# Editing a nanobody against an EthD domain-containing protein

The target is an EthD domain-containing protein from Alphaproteobacteria.

Target sequence: MFKAIILLKRRDDLPEAQFRDWWLSGHAPLVRQLPGLRKAVFNLLHEAPYDGVSELWFDSQADFEAAYATEAGKAVAADTLAHVSARIRMLAEEHVIVGA

Starting nanobody, numbered sequentially along the chain: EVQLVESGGGLVQAGGSLRLSCAASGFTFSSYLTTWYRQAPGKEREWVAAIDSEGYTNYADSVKGRFTISRDNSKNTVYLQMNSLKPEDTAVYYCNVAVELRGGRISHYWGQGTQVTVSS

The two are predicted to dock like this:
């Protein structure tokens, strides 16, 4: 299973509450449309240099890249750019230490 | 030291075109999200357009189809091509970048701005 971690910092002119409302209500529906997405978790951060961290699971890195090349993926990327001053994508190899 | 310098502003008649430049030193544009903002007298700063490290772009509705953001990595410069200019585009235009420092901190850098005046 492949995992992408995405750090988001809101625009300077965008209040924190408006960013949260956009992210969870406006942006999350677009993310649900990504083809091949197996799981997604949005983490609201408190007292941190970033405002949010999203975690996206795909079967492979190739599936992740292909999802973002679709019209749905382009819409997700474009929507993010309208609301953030920084977005950092990190590719992760997940190792579960304690299972569910 | 990170510095951003905007240029390319001026006086233009409605329907005309201008190309704004944002030249960077102290960091590489291709690694960061870059944003153009504008501020008219007596108004709050308005987000205009953005380009990210992967080349994705987005625009404010008021400028879609007329403005194009682009990046020239060989010159470490981001551009804003402004076509079909209207009097309501009159503003000081600023570029902004948020640079990730060591340890995951973010620092925001702004240029001094370039004036665009569109006469009717």
């Amino acid at each position: 299973m492949f995992k992408a971690i995405i750090l988001l910092k809101r625009r300077d002119d965008l209040p924190e509450a408006q960013f949260r409302d956009w992210w969870l209500s406006g942006h999350a529906p677009l993310v649900r449309q990504l083809p091949g997405l197996r799981k997604a978790v949005f983490n609201l951060l408190h007292e941190a240099p970033y405002d949010g961290v999203s975690e996206l699971w795909f079967d492979s890195q190739a599936d992740f890249e292909a999802a973002y090349a679709t019209e749905a993926g382009k819409a997700v990327a474009a929507d993010t750019l309208a609301h953030v001053s920084a977005r950092i994508r990190m590719l992760a190899e997940e190792h579960v230490i304690v299972g569910a | 030291e990170v510095q951003l310098v905007e240029s390319g502003g001026g006086l233009v008649q409605a329907g005309g075109s201008l190309r704004l430049s944002c030249a960077a030193s102290g960091f590489t544009f291709s690694s960061y999200l870059t944003t153009w903002y504008r501020q008219a007298p007596g108004k709050e700063r308005e987000w205009v357009a953005a380009i990210d490290s992967e080349g994705y772009t987005n625009y404010a509705d008021s400028v879609k189809g007329r403005f194009t953001i682009s990046r020239d990595n060989s010159k470490n410069t981001v551009y804003l091509q402004m076509n079909s200019l209207k009097p309501e585009d009159t503003a000081v235009y600023y570029c902004n970048v948020a640079v990730e420092l060591r340890g995951g901190r973010i620092s925001h850098y702004w240029g001094q701005g370039t004036q665009v005046t569109v006469s009717s």

All structures and outcomes here come from computation, and none has been measured.

## Round 1: Y56F

Q: Would the Y56F variant be preferred over the starting design, the first parent?

A: No, neither is predicted to bind better. In CDR2, binder Y56 rests against target K74 and A77 and hydrogen-bonds to the backbone of target Y68. Phenylalanine keeps the packing but loses the bond, which suggests that the hydroxyl adds little. The parent stays.

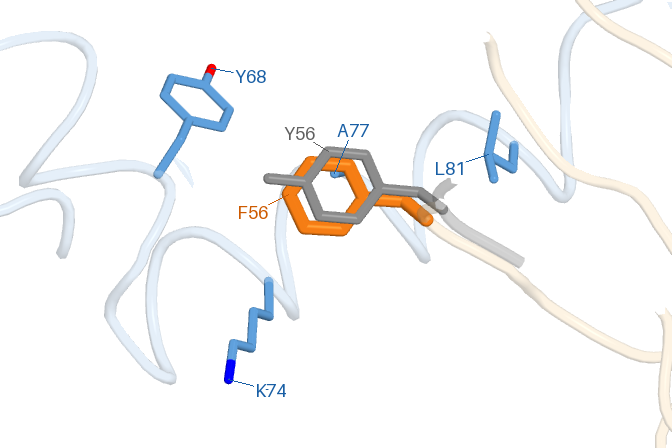
Y56F beside target Y68, K74, A77 and L81, with the old side chain gray, the new one orange and target residues blue. The close-ups each come from a single predicted structure, whose polar contacts are dashed; only those that persist from model to model count as bonds in the text.

## Round 2: E54D

Q: Does E54D weaken the interaction with the target?

A: No, the predicted interaction is essentially unaffected. Binder E54 in CDR2 forms salt bridges with target R87 and R89. The shorter aspartate reaches only R89, which may suffice because binder D52 already pairs with target R87. E54 is retained.

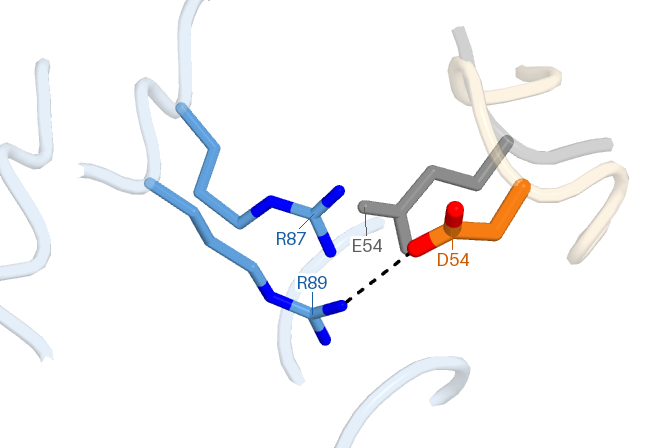
E54D with target R87 and R89.

## Round 3: G104V

Q: Would you keep G104V or drop it?

A: Either way; predicted binding doesn't shift. The backbone of binder G104 in CDR3 hydrogen-bonds to target Y50. Valine preserves that bond and adds nonpolar contact with target L7 and M90, while binder N58 picks up target A82. These additions bring no clear benefit, so the parent stands.

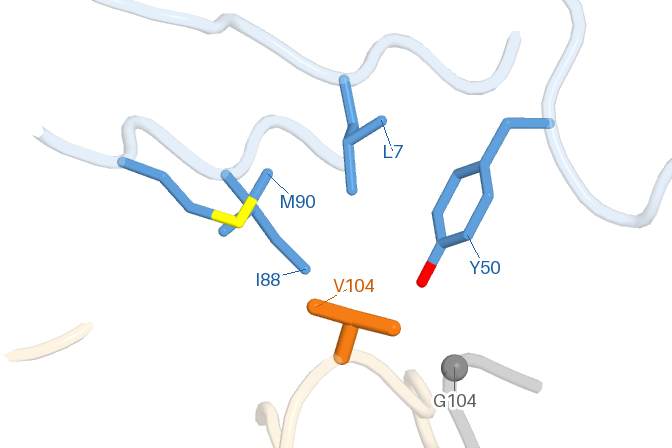
G104V with target L7, Y50, I88 and M90.

## Round 4: I106L

Q: Would I106L engage the target better than the parent does?

A: No, the two are expected to bind about equally. Binder I106 in CDR3 lies against target K9 and Y50. Leucine, the same size but branched differently, keeps both and reaches target A86. Binder framework residue Y37 also gains contact with target D13 and a hydrogen bond to the backbone of target D12. The edit is not adopted.

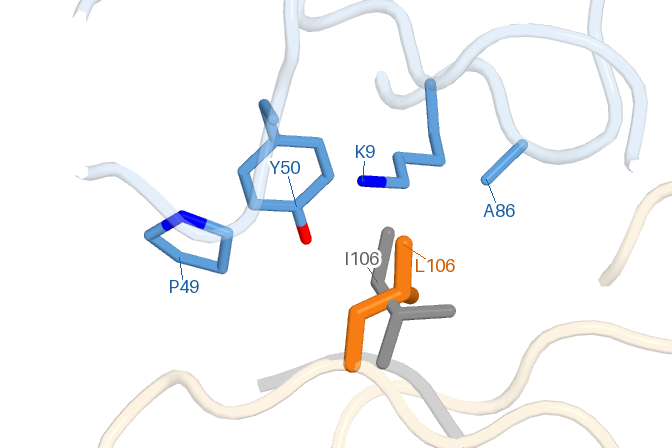
I106L with target K9, P49, Y50 and A86.

## Round 5: L33K

Q: Does L33K loosen the binder's hold on the target?

A: Yes, the predicted interaction is far weaker. Binder L33 in CDR1 sits against target L81 and S85. With lysine there, the binder cannot be placed reliably, so its new contacts are unknown. A plausible cause is the cost of stripping water from a charged group where a nonpolar one fitted. L33 stays.

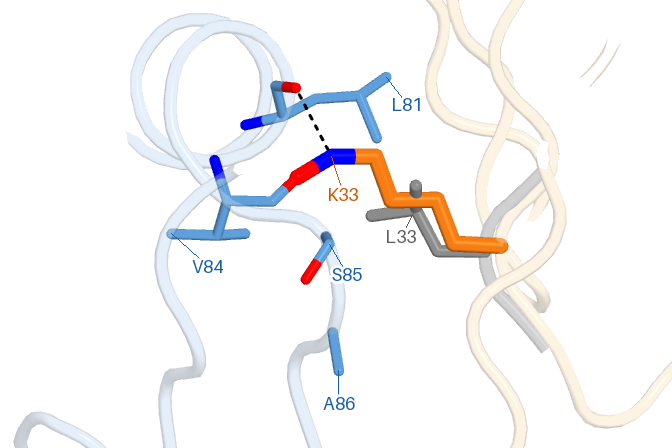
L33K with target L81, V84, S85 and A86.

## Round 6: A98R

Q: Should A98R be kept or dropped?

A: Drop it; predicted binding suffers. Binder A98 in CDR3 touches target S85. Arginine spreads across target K9, S85 and A86, hydrogen-bonds to S85 and forms a salt bridge with target D12. It also brings its positive charge close to that of target K9, and this repulsion may outweigh the gains.

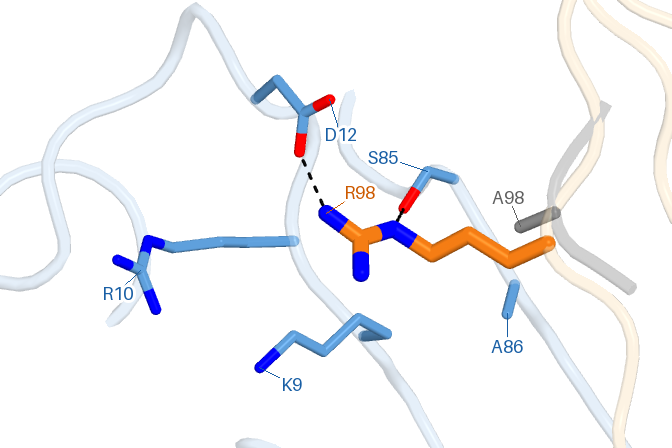
A98R with target K9, D12, S85 and A86.

## Round 7: E100W

Q: Would the E100W variant be favored over the parent?

A: No, neither has a predicted advantage. Binder E100 in CDR3 hydrogen-bonds to target Y50 and leans on target I88. Tryptophan gives up the bond, keeps I88 and adds target L7. The new hydrophobic contact may simply offset the lost polar one. The parent keeps E100.

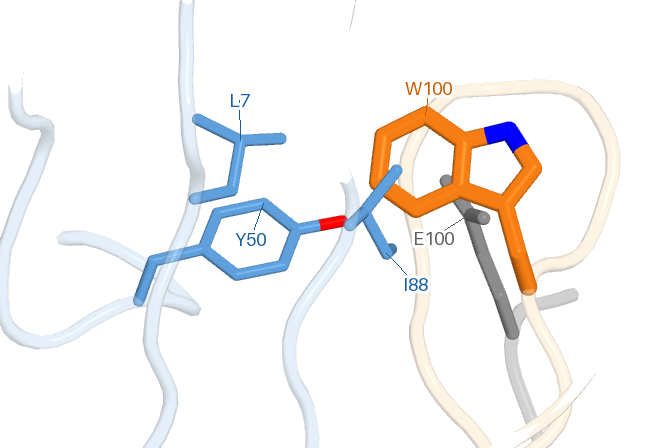
E100W with target L7, Y50 and I88.

## Round 8: G104F

Q: Does G104F weaken the interaction?

A: No, the modelled interaction tightens. Binder F104 retains the backbone hydrogen bond that glycine makes to target Y50 and lays its ring against target M90. Valine also reaches M90 without helping, so contact alone is not the explanation; the broader aromatic ring may cover this nonpolar patch more effectively. The variant becomes the parent.

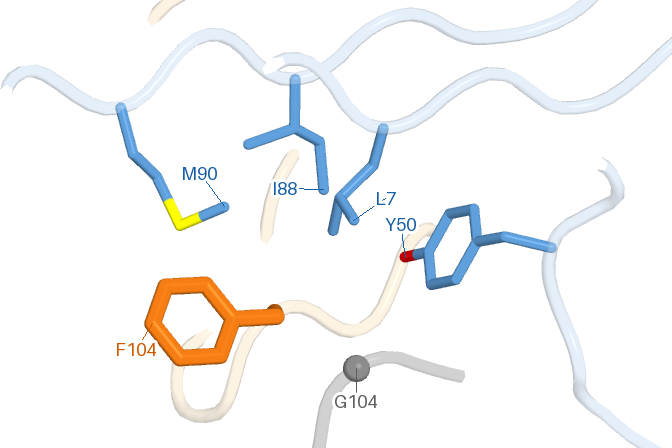
G104F with target L7, Y50, I88 and M90.

## Round 9: L33R

Q: Would you keep the L33R variant or discard it?

A: Discard it; predicted binding suffers badly. In this parent, binder L33 contacts target V84 and S85. Arginine, like lysine, leaves no trustworthy model of the complex. Together, the results suggest that this site accommodates a long, positively charged side chain poorly.

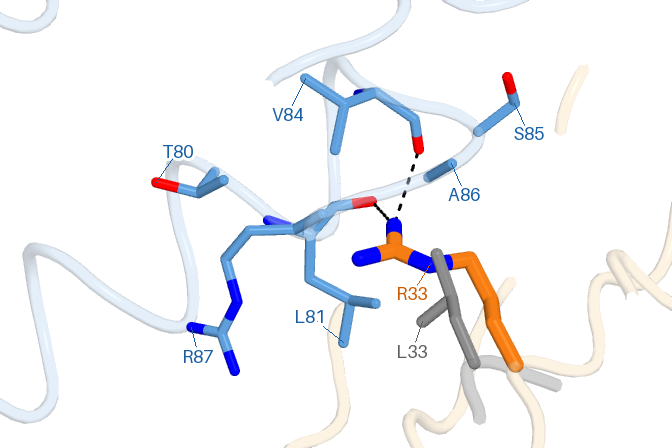
L33R with target L81, V84, S85 and R87.

## Round 10: Y56W

Q: Would Y56W be preferred over the parent for engaging the target?

A: No, the parent is predicted to bind better and is retained. Tryptophan touches target Y68 and A77 but loses tyrosine's hydrogen bond to the Y68 backbone and its contact with target K74. Binder L33 meanwhile gains target L81. Since phenylalanine loses the same bond harmlessly, the larger ring's fit or the missing K74 contact is the likelier cause.

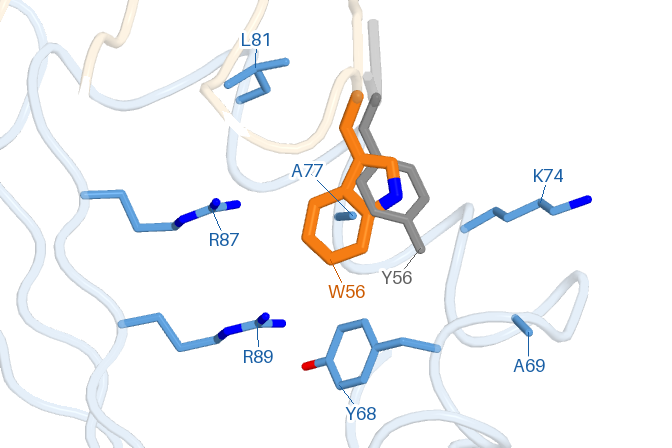
Y56W with target Y68, A69, K74 and A77.

## Round 11: Y56F

Q: Does Y56F weaken the interaction now that the parent carries F104?

A: No, the computed interaction is about the same. Phenylalanine again stays against target K74 and A77 while giving up the bond to the backbone of target Y68. Ring size appears to matter more here than the hydroxyl. The parent keeps Y56.

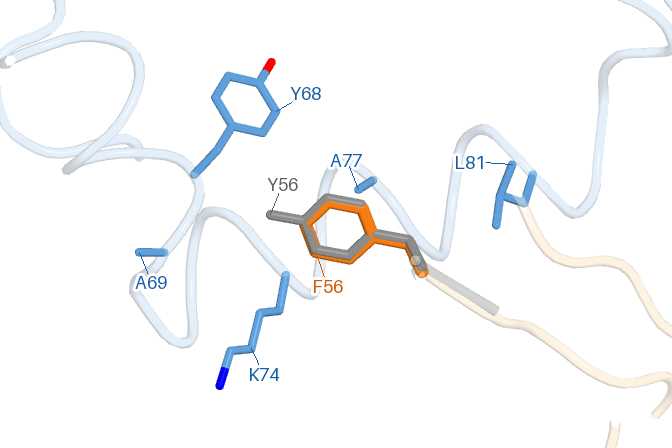
Y56F with target Y68, A69, K74 and A77.

## Round 12: H108N

Q: Is H108N an edit to keep or to drop?

A: Either would do; predicted binding holds steady. Binder H108 in CDR3 rests on target S85, whereas the smaller asparagine only grazes target K9 and S85. The histidine contact therefore seems to contribute little. The parent is unchanged.

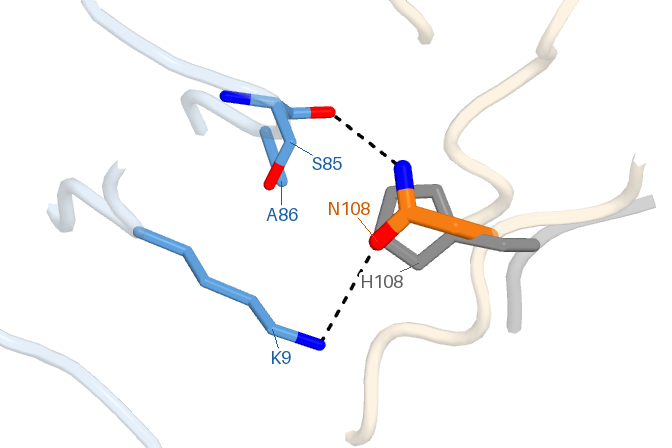
H108N with target K9, S85 and A86.

## Round 13: N58S

Q: Would the N58S variant be chosen over the parent?

A: Yes, it is predicted to bind better. Binder N58 in CDR2 touches target A78 and hydrogen-bonds to its backbone. Serine does both and also meets target L81. Its shorter side chain may let the binder settle closer to this helix without sacrificing the bond. The parent now carries G104F+N58S.

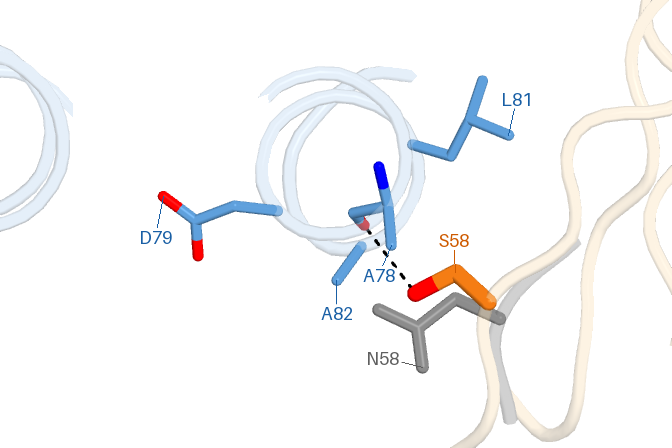
N58S with target A78, D79, L81 and A82.

## Round 14: I106M

Q: Does I106M weaken the interaction with the target?

A: Yes, the predicted interaction weakens. Binder I106 now nestles against target Y50, A86 and I88, and methionine keeps only Y50.

Other contacts shift too. Binder Y56, E100 and F104 lose target K74, I88 and L7, respectively. Binder L33 gains target L81, binder A98 gains target S85, and binder E100 hydrogen-bonds to target Y50. The flexible, unbranched methionine may support CDR3 less well than isoleucine, which stays.

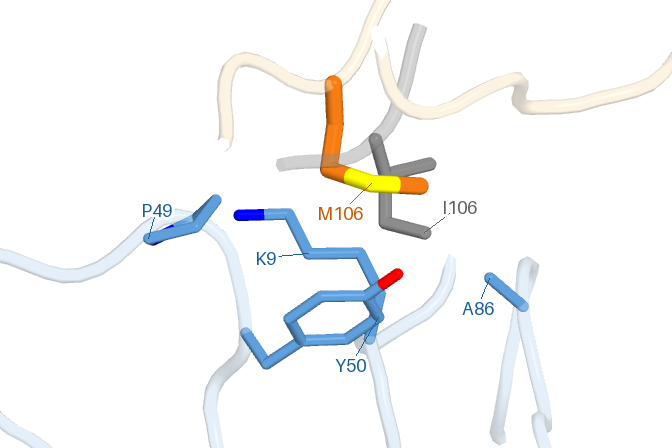
I106M with target K9, P49, Y50 and A86, with the old binder laid onto the new pose.

## Round 15: Y32I

Q: Would you keep Y32I or drop it?

A: Keep it; predicted binding improves. Binder Y32 in CDR1 has no consistent contact with the target, and isoleucine only brushes target A86, R87 and I88. Such light contacts do not explain the gain. The parent becomes G104F+N58S+Y32I.

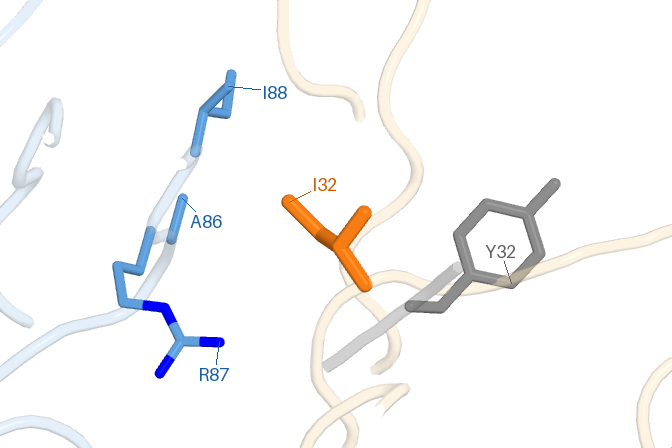
Y32I with target A86, R87 and I88.

## Round 16: I106M

Q: With binder I32 in place, would I106M be preferred over the parent?

A: No, the parent is expected to bind better, so the edit is set aside. This time methionine touches target Y50, A86 and I88, just as isoleucine does. The contacts leave the loss unexplained, although poorer shape matching or the cost of ordering a flexible side chain would fit both methionine results.

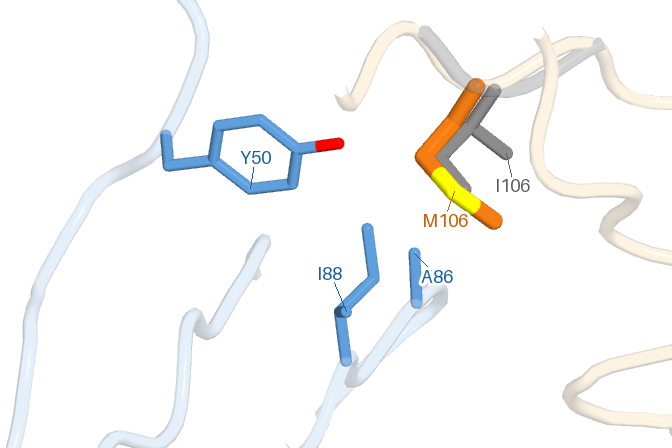
I106M with target Y50, A86 and I88.

## Round 17: L33N

Q: Does L33N weaken the binder's grip?

A: Yes, the modelled interaction weakens greatly, and the edit is dropped. Binder L33 lies against target V84 and S85. Asparagine hydrogen-bonds to the backbones of both but packs only against S85.

Elsewhere, binder Y37 touches and hydrogen-bonds to target D13, and binder A50 meets target L81. However, binder Y56 loses its hold on target Y68 and K74, and binder I106 loses target I88. As a neutral polar residue fares poorly alongside the charged ones, this position probably needs leucine's nonpolar character.

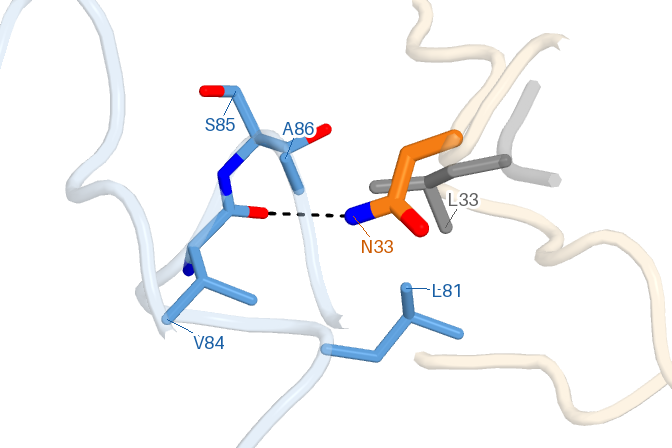
L33N with target L81, V84, S85 and A86.

## Round 18: I106L

Q: Would I106L be favored over the parent that carries G104F+N58S+Y32I?

A: No, the parent has the better predicted binding and stays. Leucine keeps target Y50 and A86 but trades target I88 for K9. Binder F104 also loses target I88, while binder L33 gains target L81. The same edit is neutral in round 4, where binder I106 has no I88 contact to lose, so its cost may depend on how the surrounding loop is seated.

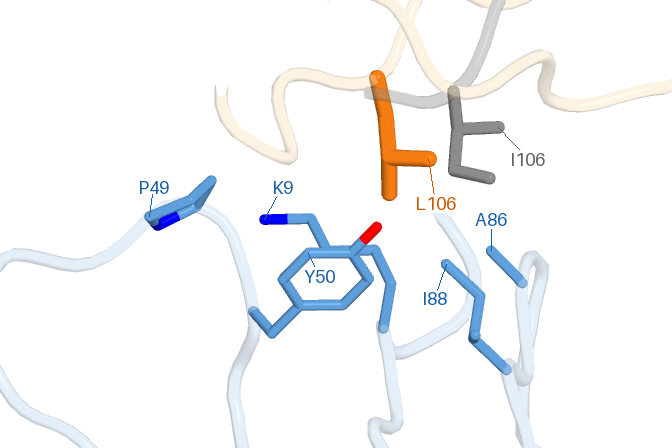
I106L with target K9, Y50, A86 and I88.

## What this target wants from a binder

The best design carries Y32I+N58S+G104F. It is predicted to bind far better than the starting nanobody, and its interface is modelled with confidence.

Final sequence: EVQLVESGGGLVQAGGSLRLSCAASGFTFSSILTTWYRQAPGKEREWVAAIDSEGYTSYADSVKGRFTISRDNSKNTVYLQMNSLKPEDTAVYYCNVAVELRGFRISHYWGQGTQVTVSS

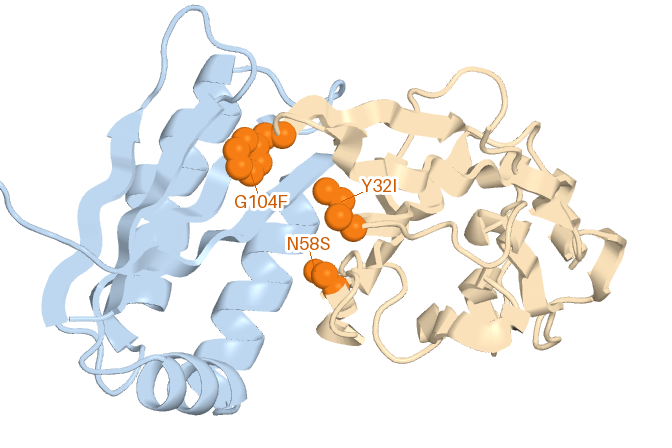
The final complex, with the target pale blue, the binder pale orange and the Y32I+N58S+G104F side chains as orange spheres.

In CDR1, the predictions favor leucine at binder position 33, against target V84 and S85. They also prefer isoleucine to tyrosine at 32, for reasons that remain unclear.

In CDR2, they favor a small hydrogen-bonding serine at 58, beside target A78 and L81, and tyrosine or phenylalanine at 56, against target K74 and A77. Binder D52 and E54 pair with target R87 and R89; either acid serves at 54, while 52 is untested, as are the framework contacts of binder Y37 and W47 with target R11.

In CDR3, they favor phenylalanine at 104, over target L7, I88 and M90, and isoleucine at 106, against target Y50, A86 and I88. Binder positions 100 and 108 each tolerate the replacement tried.

Above all, the predictions argue against charged or polar replacements for binder L33. They also disfavor tryptophan at 56, arginine at 98 near target K9, methionine at 106 and, once the other edits are in place, leucine at 106.